Engineer: A phenylalanine near the target's C-terminus sits in the middle of this site. The target is an HTH cro/C1-type domain-containing protein, and the binder is a nanobody, numbered sequentially rather than by an antibody scheme.

Target: MRRYDYSKLRGKIKEKLGTEGIFANKIGRTQNFVSKVFNNGTYFGQEDIARSAEILGIPVNEIGIYFFTSEVHKKETLK

Starting binder: DVQLVESGGGLVQPGGSLRLSCAASESLSGIKFLAWYRQGPGEQRELVAVISNDGTTFYADSVKGRFTISRDNAKNMVYLLMSNLRPEDTAVYYCNRINSEPWGQGTQVTVSS

Folding the sequences together gives this model.
Amino acid sequence: MRRYDYSKLRGKIKEKLGTEGIFANKIGRTQNFVSKVFNNGTYFGQEDIARSAEILGIPVNEIGIYFFTSEVHKKETLK
Amino acid sequence: DVQLVESGGGLVQPGGSLRLSCAASESLSGIKFLAWYRQGPGEQRELVAVISNDGTTFYADSVKGRFTISRDNAKNMVYLLMSNLRPEDTAVYYCNRINSEPWGQGTQVTVSS
Repeated sequence: MRRYDYSKLRGKIKEKLGTEGIFANKIGRTQNFVSKVFNNGTYFGQEDIARSAEILGIPVNEIGIYFFTSEVHKKETLK
Repeated sequence: DVQLVESGGGLVQPGGSLRLSCAASESLSGIKFLAWYRQGPGEQRELVAVISNDGTTFYADSVKGRFTISRDNAKNMVYLLMSNLRPEDTAVYYCNRINSEPWGQGTQVTVSS
């Protein structure tokens, strides 16, 4: 799976909830799960995204910005 | 669980168009997000487009303006209309409920001059 940049989502979490631990609890996940997602070790599923948007007040038309922004990284295969 | 089966892939010339279909085994009602992903040769699977249950869409930058996702809940179908195709769009395309196992077999799209 392609890697995602969660910087905007993490900023929204800090703004609205204060900590990622509170966020994890509110979406029914562990802090470990959320930490793994933010490090691209696993991924949010459909319900994770829906609950996050509701809790954080993210409108549906902005879901792409918070959850699907591709990570900027160095060129991988072509020189 | 809902099974999603992709079809409609094929060989197309650059600049061409193709419509992919995704048939659901059960009602799409209540499914909040449906998406198309793709995986090119030697590449990681990437998100292409998302459609929500209210019809709002999101597109990866690489396909924005060329691809259109749609859903027909009455027919239990999701579509991806691909226009102005390029060789870099060559991939196996997958329909999914956002990172939900199991993934289907996908449908191959090959864009070749």

Analyst: That is the target's Phe68, met by the binder's Leu47, Val50, Phe58 and Ile98. Nearby, CDR1 and CDR3 converge on the target's Gln46, while the framework holds its Met1 and Arg2. Every structure and binding change here is a computed prediction, not a measurement.

Engineer: Does I31F+R97K make the binder less effective?

Analyst: No, it is predicted to be equally effective, so the start remains the working design. Either residue at CDR1 position 31 only grazes the target's Gln46. CDR3 position 97 hydrogen-bonds to Gln46 through its backbone, which lysine does as well as arginine.

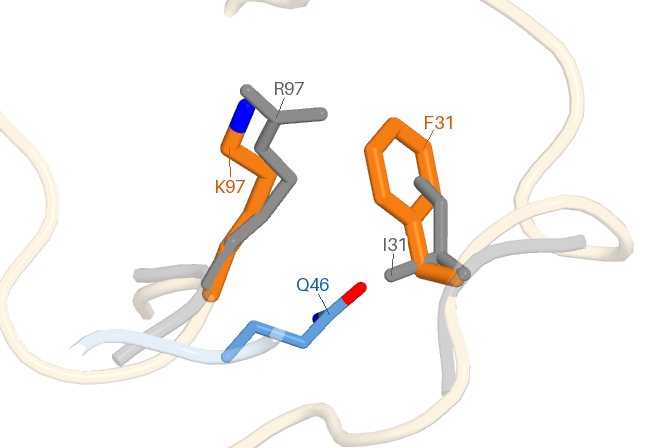
I31F and R97K beside the target's Gln46, with old side chains gray, new ones orange and target residues blue. Each close-up shows one of several predicted models, with close polar atoms joined by dashes; the text counts only contacts that most of the models share.

Engineer: Can you tell me whether K32I+F58H damages the interface?

Analyst: Yes, predicted binding suffers, and the pair is dropped. The binder's Lys32 has a backbone hydrogen bond to the target's Gln46, and its Phe58, in CDR2, rests against the target's Gly64 and Phe68. The variant has no reliable placement, so either lost charge or a more polar ring could be responsible.

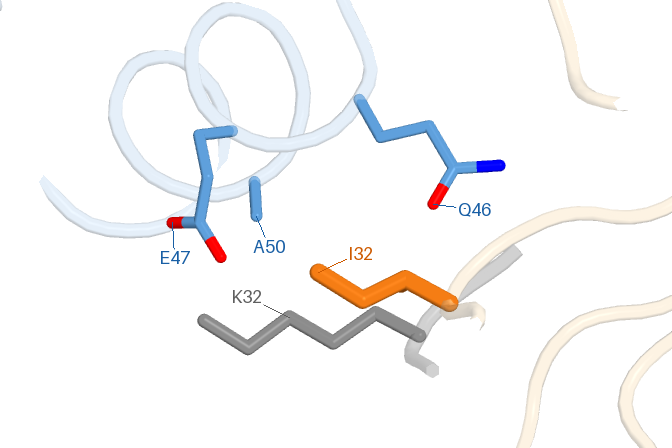
K32I with the target's Gln46, Glu47 and Ala50.

Engineer: Would F33Y+R97V+I98V tighten or loosen the grip?

Analyst: Tighten it, by prediction, and this becomes the working design. In CDR1, Tyr33 keeps the target's Ile49 and Ala50, trading contact with Ile63 for packing on Gln46. Val97 leans on Gln46 in place of the backbone hydrogen bond, and Val98 keeps Gln46 and Phe68 but loses Gly45. No single substitution can take the credit.

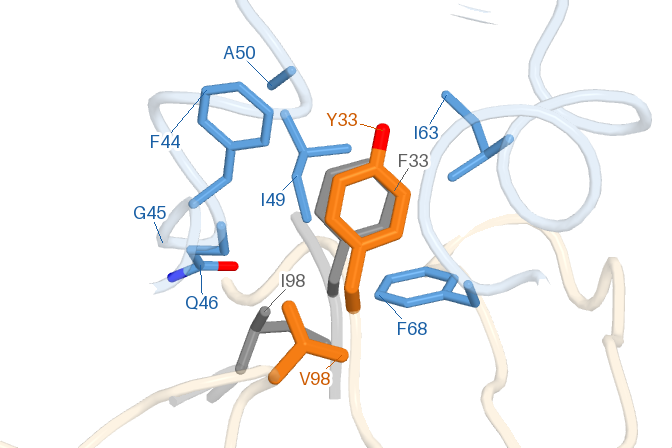
F33Y and I98V among the target's Gln46, Ile49, Ala50, Ile63 and Phe68.

Engineer: Should I prioritize T56W+F58I+V98F when choosing binders to make?

Analyst: No, predicted binding falls steeply. The binder's Thr56, in CDR2, lies against the target's Val60 and Asn61, while its Phe58 and Val98 both meet Phe68. Adding large rings and removing another may spoil that fit, but no dependable pose emerges to show how.

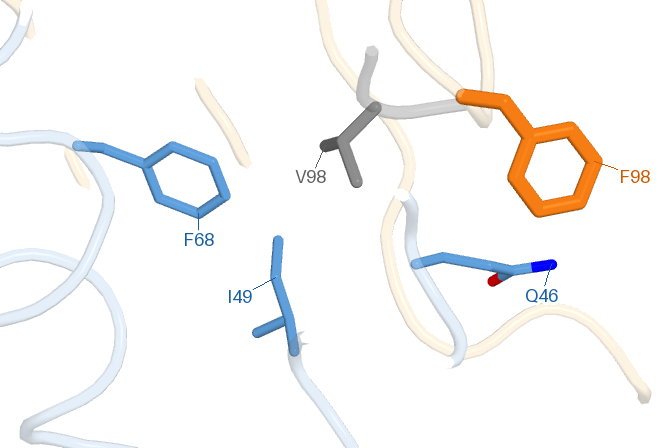
V98F laid onto the earlier pose, near the target's Gln46, Ile49 and Phe68.

Engineer: What would you expect from Y33Q?

Analyst: Expect much weaker binding, with no convincing pose. The binder's Tyr33 covers the target's Gln46, Ile49 and Ala50. A flexible, polar glutamine is probably a poor substitute for a broad ring on that largely nonpolar helix face.

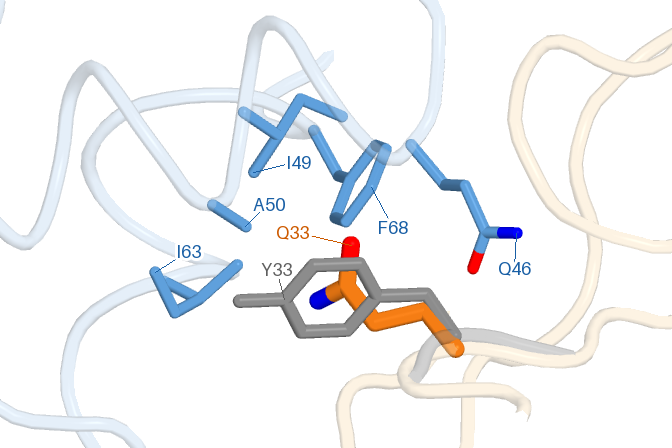
Y33Q laid onto the earlier pose, by the target's Gln46, Ile49 and Ala50.

Engineer: Does the V98R variant hold on as well as the working design?

Analyst: No, it is predicted to hold far less well, and its placement is uncertain. The binder's Val98 nestles against the target's Gln46 and Phe68, where arginine would presumably force a long, charged group into a tight, greasy spot.

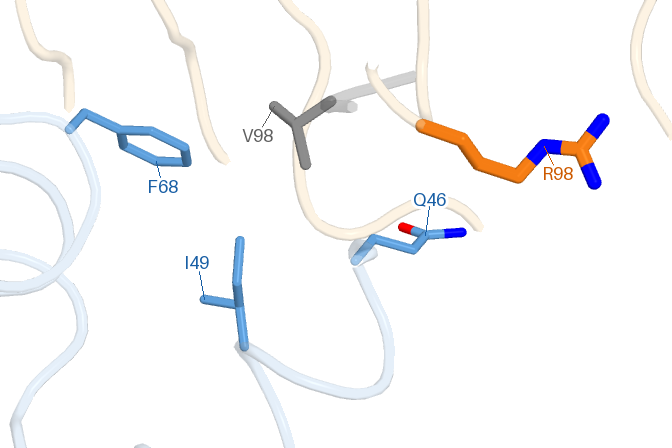
V98R laid onto the earlier pose, near the target's Gln46, Ile49 and Phe68.

Engineer: Does N99L make the binder less effective?

Analyst: Yes, far less in the prediction, which settles on no clear pose. The binder's Asn99, in CDR3, touches the target's Tyr43 and hydrogen-bonds to the backbone of Phe44. Leucine is similar in size but cannot make that bond, which may explain the drop.

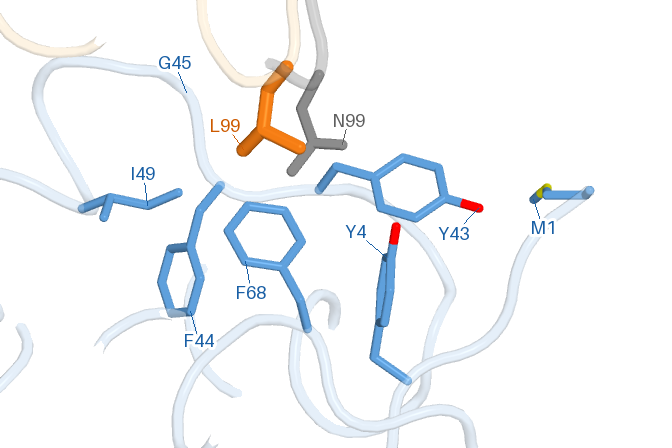
N99L near the target's Tyr4, Tyr43 and Phe44.

Engineer: And does N99E damage the interface?

Analyst: Yes, modelled binding suffers, so Asn99 stays. Glu99 keeps the target's Tyr43 and gains a salt bridge with Arg2 and a hydrogen bond to Tyr4, but loses the bond to Phe44. The framework contacts also shift, with the binder's Arg45 letting go of the target's Met1 and Arg2. The gains apparently cannot repay those losses.

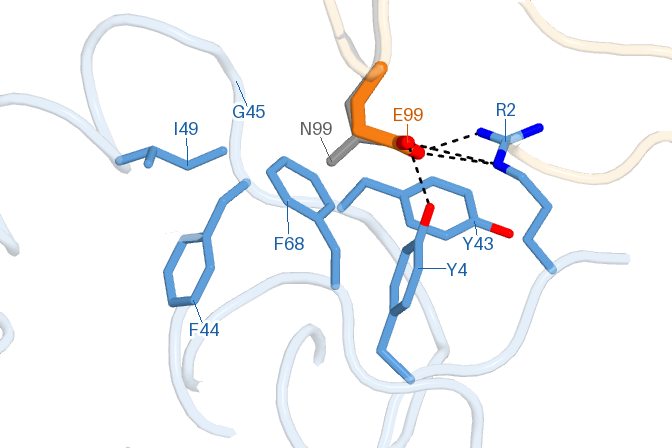
N99E with the target's Arg2, Tyr4, Tyr43 and Phe44.

Engineer: Would Y33A+D54M+V97I tighten or loosen the grip?

Analyst: Loosen it greatly, by prediction, and the binder docks differently. Ala33 leaves the target's Gln46, Ile49 and Ala50 for Phe68. CDR2 position 54 goes from brushing Val60 to lying against Tyr43, and Ile97 has no lasting contact. Losing the ring is a plausible cause, though this step does not isolate it.

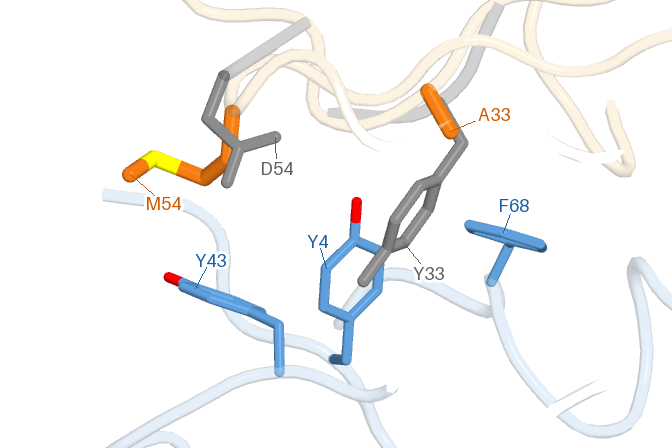
Y33A and D54M, with the old binder laid onto the new pose, near the target's Tyr4, Tyr43 and Phe68.

Engineer: Should I prioritize K32Y+V98N?

Analyst: No, computed binding drops sharply, without a trustworthy pose. In the working design, Lys32 forms a salt bridge with the target's Glu47 and touches Ala50. Tyrosine cannot supply that charge, and Asn98 would put a polar group against the target's Phe68. Either could hurt.

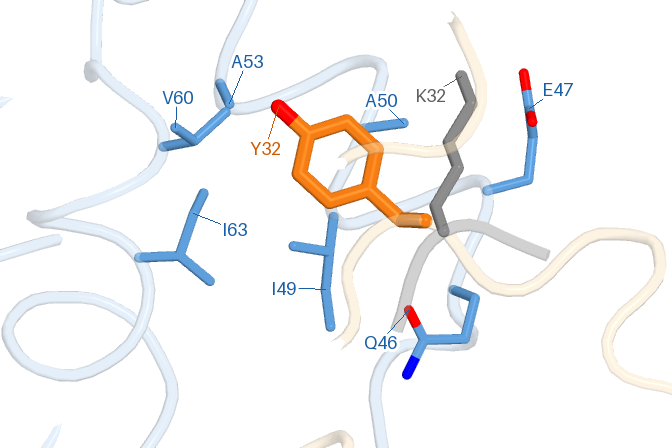
K32Y near the target's Gln46, Glu47 and Ala50.

Engineer: What would you expect from K32Y+Y33D+V97Y?

Analyst: Expect far weaker binding, again with no settled placement. All these positions contact the target's Gln46. The substitutions remove the partner for its Glu47, swap the ring on Ile49 and Ala50 for an acid, and add bulk at 97. Their effects cannot be separated.

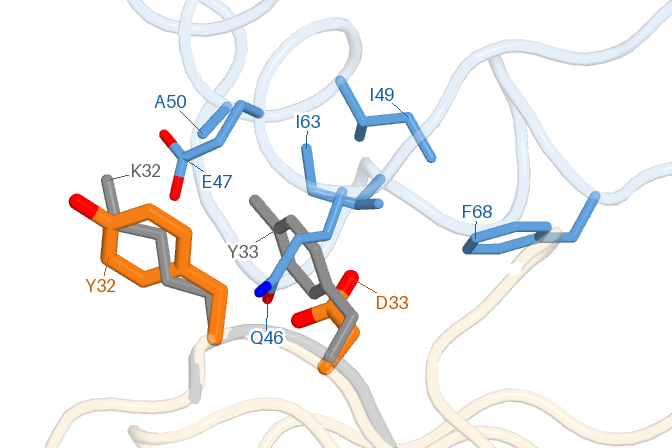
Y33D and K32Y laid onto the earlier pose, by the target's Gln46, Glu47, Ile49 and Ala50.

Engineer: Does the T56N variant hold on as well as before?

Analyst: Yes, just as well in the prediction, and the working design keeps threonine. Both small polar residues sit against the target's Val60 and Asn61, so little seems to change.

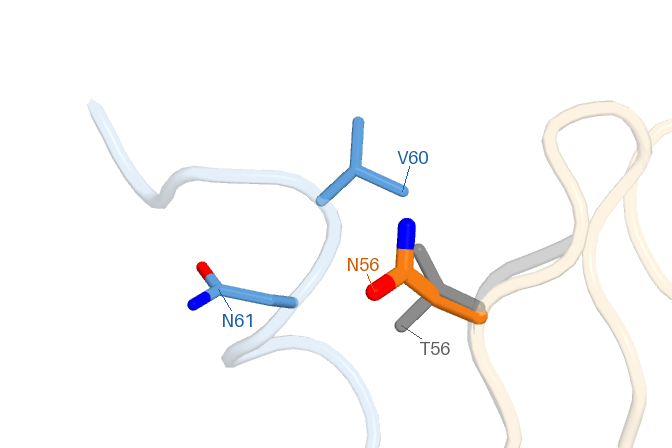
T56N beside the target's Val60 and Asn61.

Engineer: Does Y33F+S52Y make the binder less effective?

Analyst: No, it is predicted to be more effective and becomes the working design. In CDR2, Ser52 hardly reaches the target's Val60, whereas Tyr52 spreads over Val60, Ile63 and Phe68 and hydrogen-bonds to the backbone of Gly64. Phe33 gives up Ala50 and its backbone bond to Gln46 but reaches Ile63 and Phe68. The binder's Asn99 gains the target's Tyr4, while Val97 and Val98 lose Gln46 and Thr56 loses Asn61. Together, the rings appear to cover the nonpolar patch more fully.

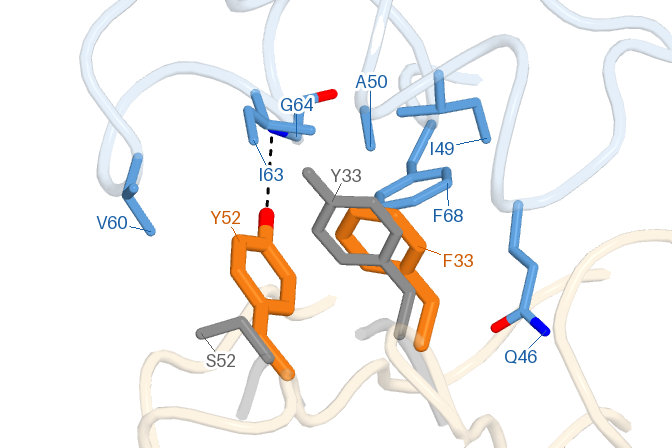
Y33F and S52Y with the target's Ile49, Val60, Ile63, Gly64 and Phe68.

Engineer: Can you tell me whether Y52L+T56I damages the interface?

Analyst: Yes, predicted binding suffers, and both are discarded. Leu52 only skims the target's Val60 and Ile63, losing Phe68 and the Gly64 hydrogen bond, while Ile56 keeps Val60 and adds Asn61. The contacts suggest that leucine lacks tyrosine's reach and hydroxyl, although Ile56 may share the blame.

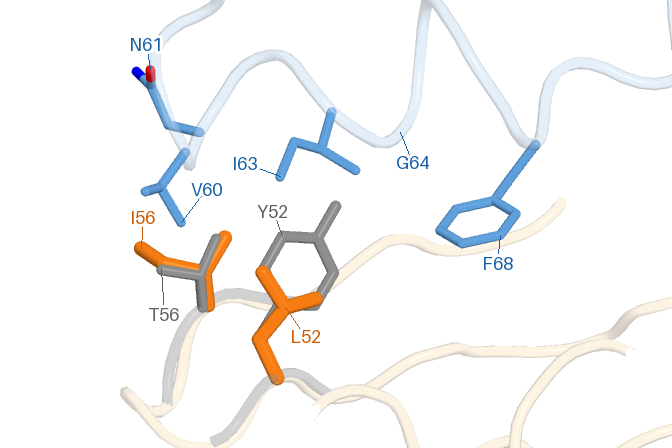
Y52L and T56I near the target's Val60, Asn61, Ile63, Gly64 and Phe68.

Engineer: Would V98I tighten or loosen the grip?

Analyst: Tighten it, by prediction, so Ile98 joins the working design. Val98 now meets only the target's Phe68, whereas isoleucine also reaches Gln46. The extra carbon probably fills a small gap, outweighing the lost contact between the binder's Lys32 and the target's Ala50.

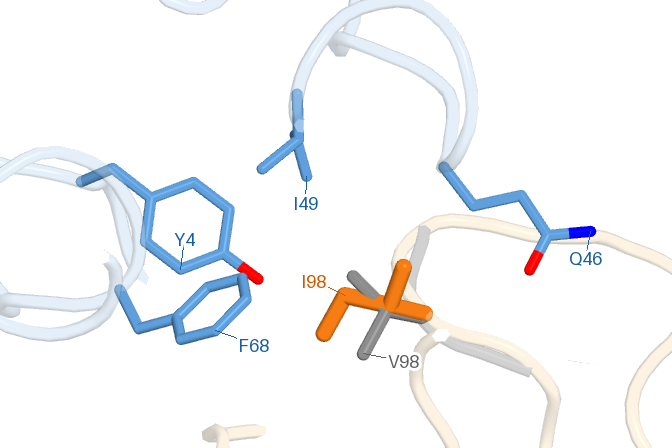
V98I with the target's Tyr4, Gln46, Ile49 and Phe68.

Engineer: Should I prioritize G30P?

Analyst: There is no particular reason to, since computed binding is about unchanged, and glycine stays. Gly30, in CDR1, scarcely meets the target's Gln46, and proline makes no persistent contact, so there seems little to gain or lose.

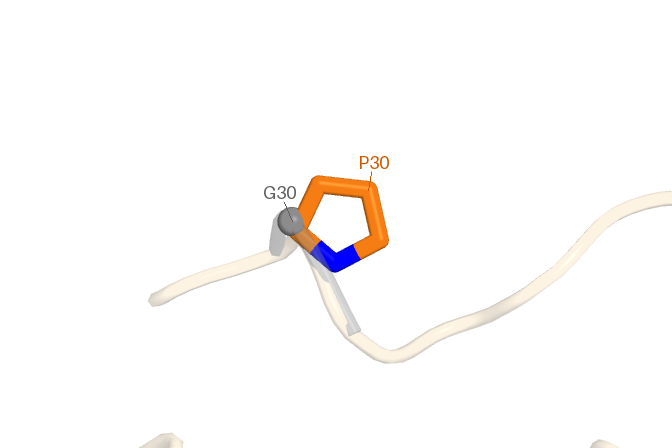
G30P, with no target residue close enough to be drawn.

Engineer: What would you expect from N99R?

Analyst: Expect much weaker binding and no credible pose. The binder's Asn99 now fits against the target's Tyr4 and Tyr43, hydrogen-bonding to Tyr4 and the Phe44 backbone. Arginine can donate hydrogen bonds but is probably too long. With leucine and glutamate, this suggests that both size and bonding pattern matter here.

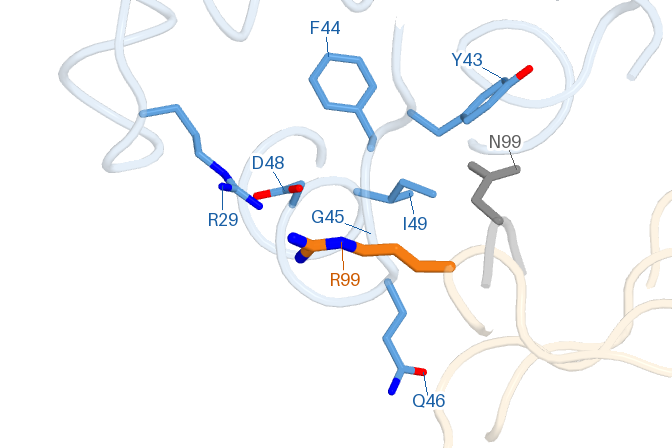
N99R laid onto the earlier pose, near the target's Arg29, Tyr43, Phe44 and Asp48.

Engineer: Does the F33Y variant hold on as well as the working design?

Analyst: Yes, about as well in the prediction, so Phe33 stays. Tyr33 keeps the target's Gln46, Ile49 and Phe68 but loses Ile63, while the binder's Lys32 regains Ala50. Since either ring serves, the earlier gain from Y33F+S52Y probably owes more to Tyr52.

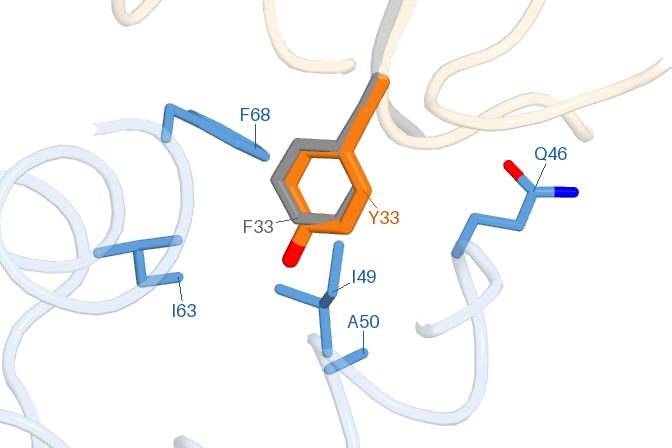
F33Y among the target's Gln46, Ile49, Ala50, Ile63 and Phe68.

Engineer: Does K32L make the binder less effective?

Analyst: Yes, it is predicted to be less effective and is set aside. Leu32 keeps the backbone bond and packing with the target's Gln46 but loses the Glu47 salt bridge. The binder's Phe33 regains a backbone bond to Gln46, but its Tyr52 slips off the target's Ile63, Gly64 and Phe68. The charge pair may help seat the wider interface.

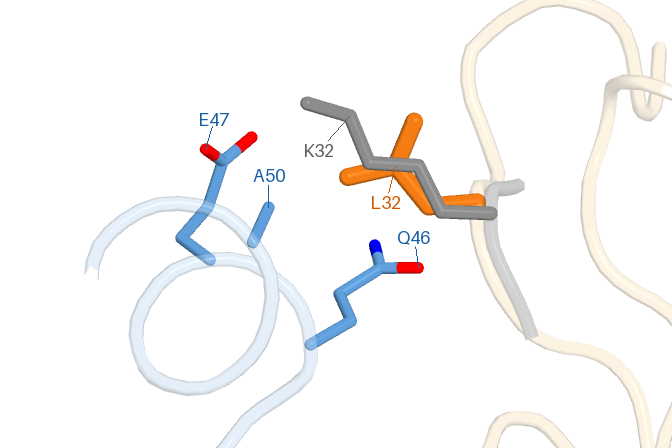
K32L near the target's Gln46, Glu47 and Ala50.

Engineer: Which design comes out best overall?

Analyst: The one reached with V98I, predicted to bind far better than the start, with a confidently modelled interface. Positions 33 and 98 return to their original residues, leaving only S52Y+R97V.

Final binder: DVQLVESGGGLVQPGGSLRLSCAASESLSGIKFLAWYRQGPGEQRELVAVIYNDGTTFYADSVKGRFTISRDNAKNMVYLLMSNLRPEDTAVYYCNVINSEPWGQGTQVTVSS

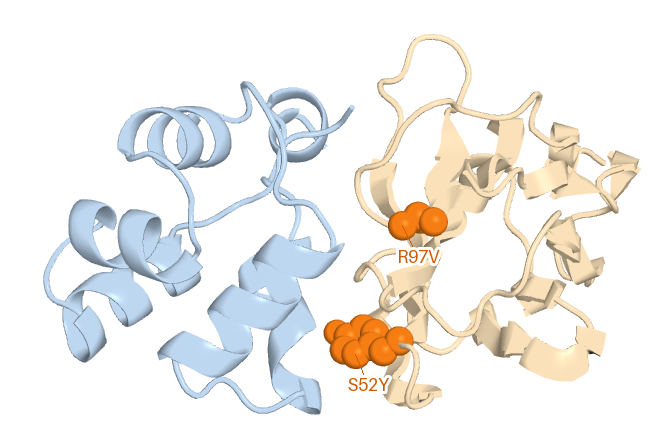
The whole final complex, target pale blue and binder pale orange, with side chains that differ from the start as orange spheres.

Engineer: So what does this target want from a binder?

Analyst: The predictions favor covering its nonpolar patch of Ile49, Val60, Ile63 and Phe68. On the binder, that means phenylalanine or tyrosine at 33, isoleucine at 98, and a tyrosine at 52 that also bonds to the target's Gly64 backbone. Around that core, they favor Lys32 opposite the target's Glu47, and a compact Asn99 bonding to the target's Tyr4 and Phe44 backbone. The binder's Leu47, Val50 and Phe58 also surround Phe68, and its framework holds the target's Met1 and Arg2, though none of these is varied alone. Positions 30, 31 and 56 tolerate some change.

The predictions argue against losing the ring at 33, putting charged, polar or bulky residues at 98, removing the charge at 32, or replacing Asn99 with a greasy or longer, charged side chain.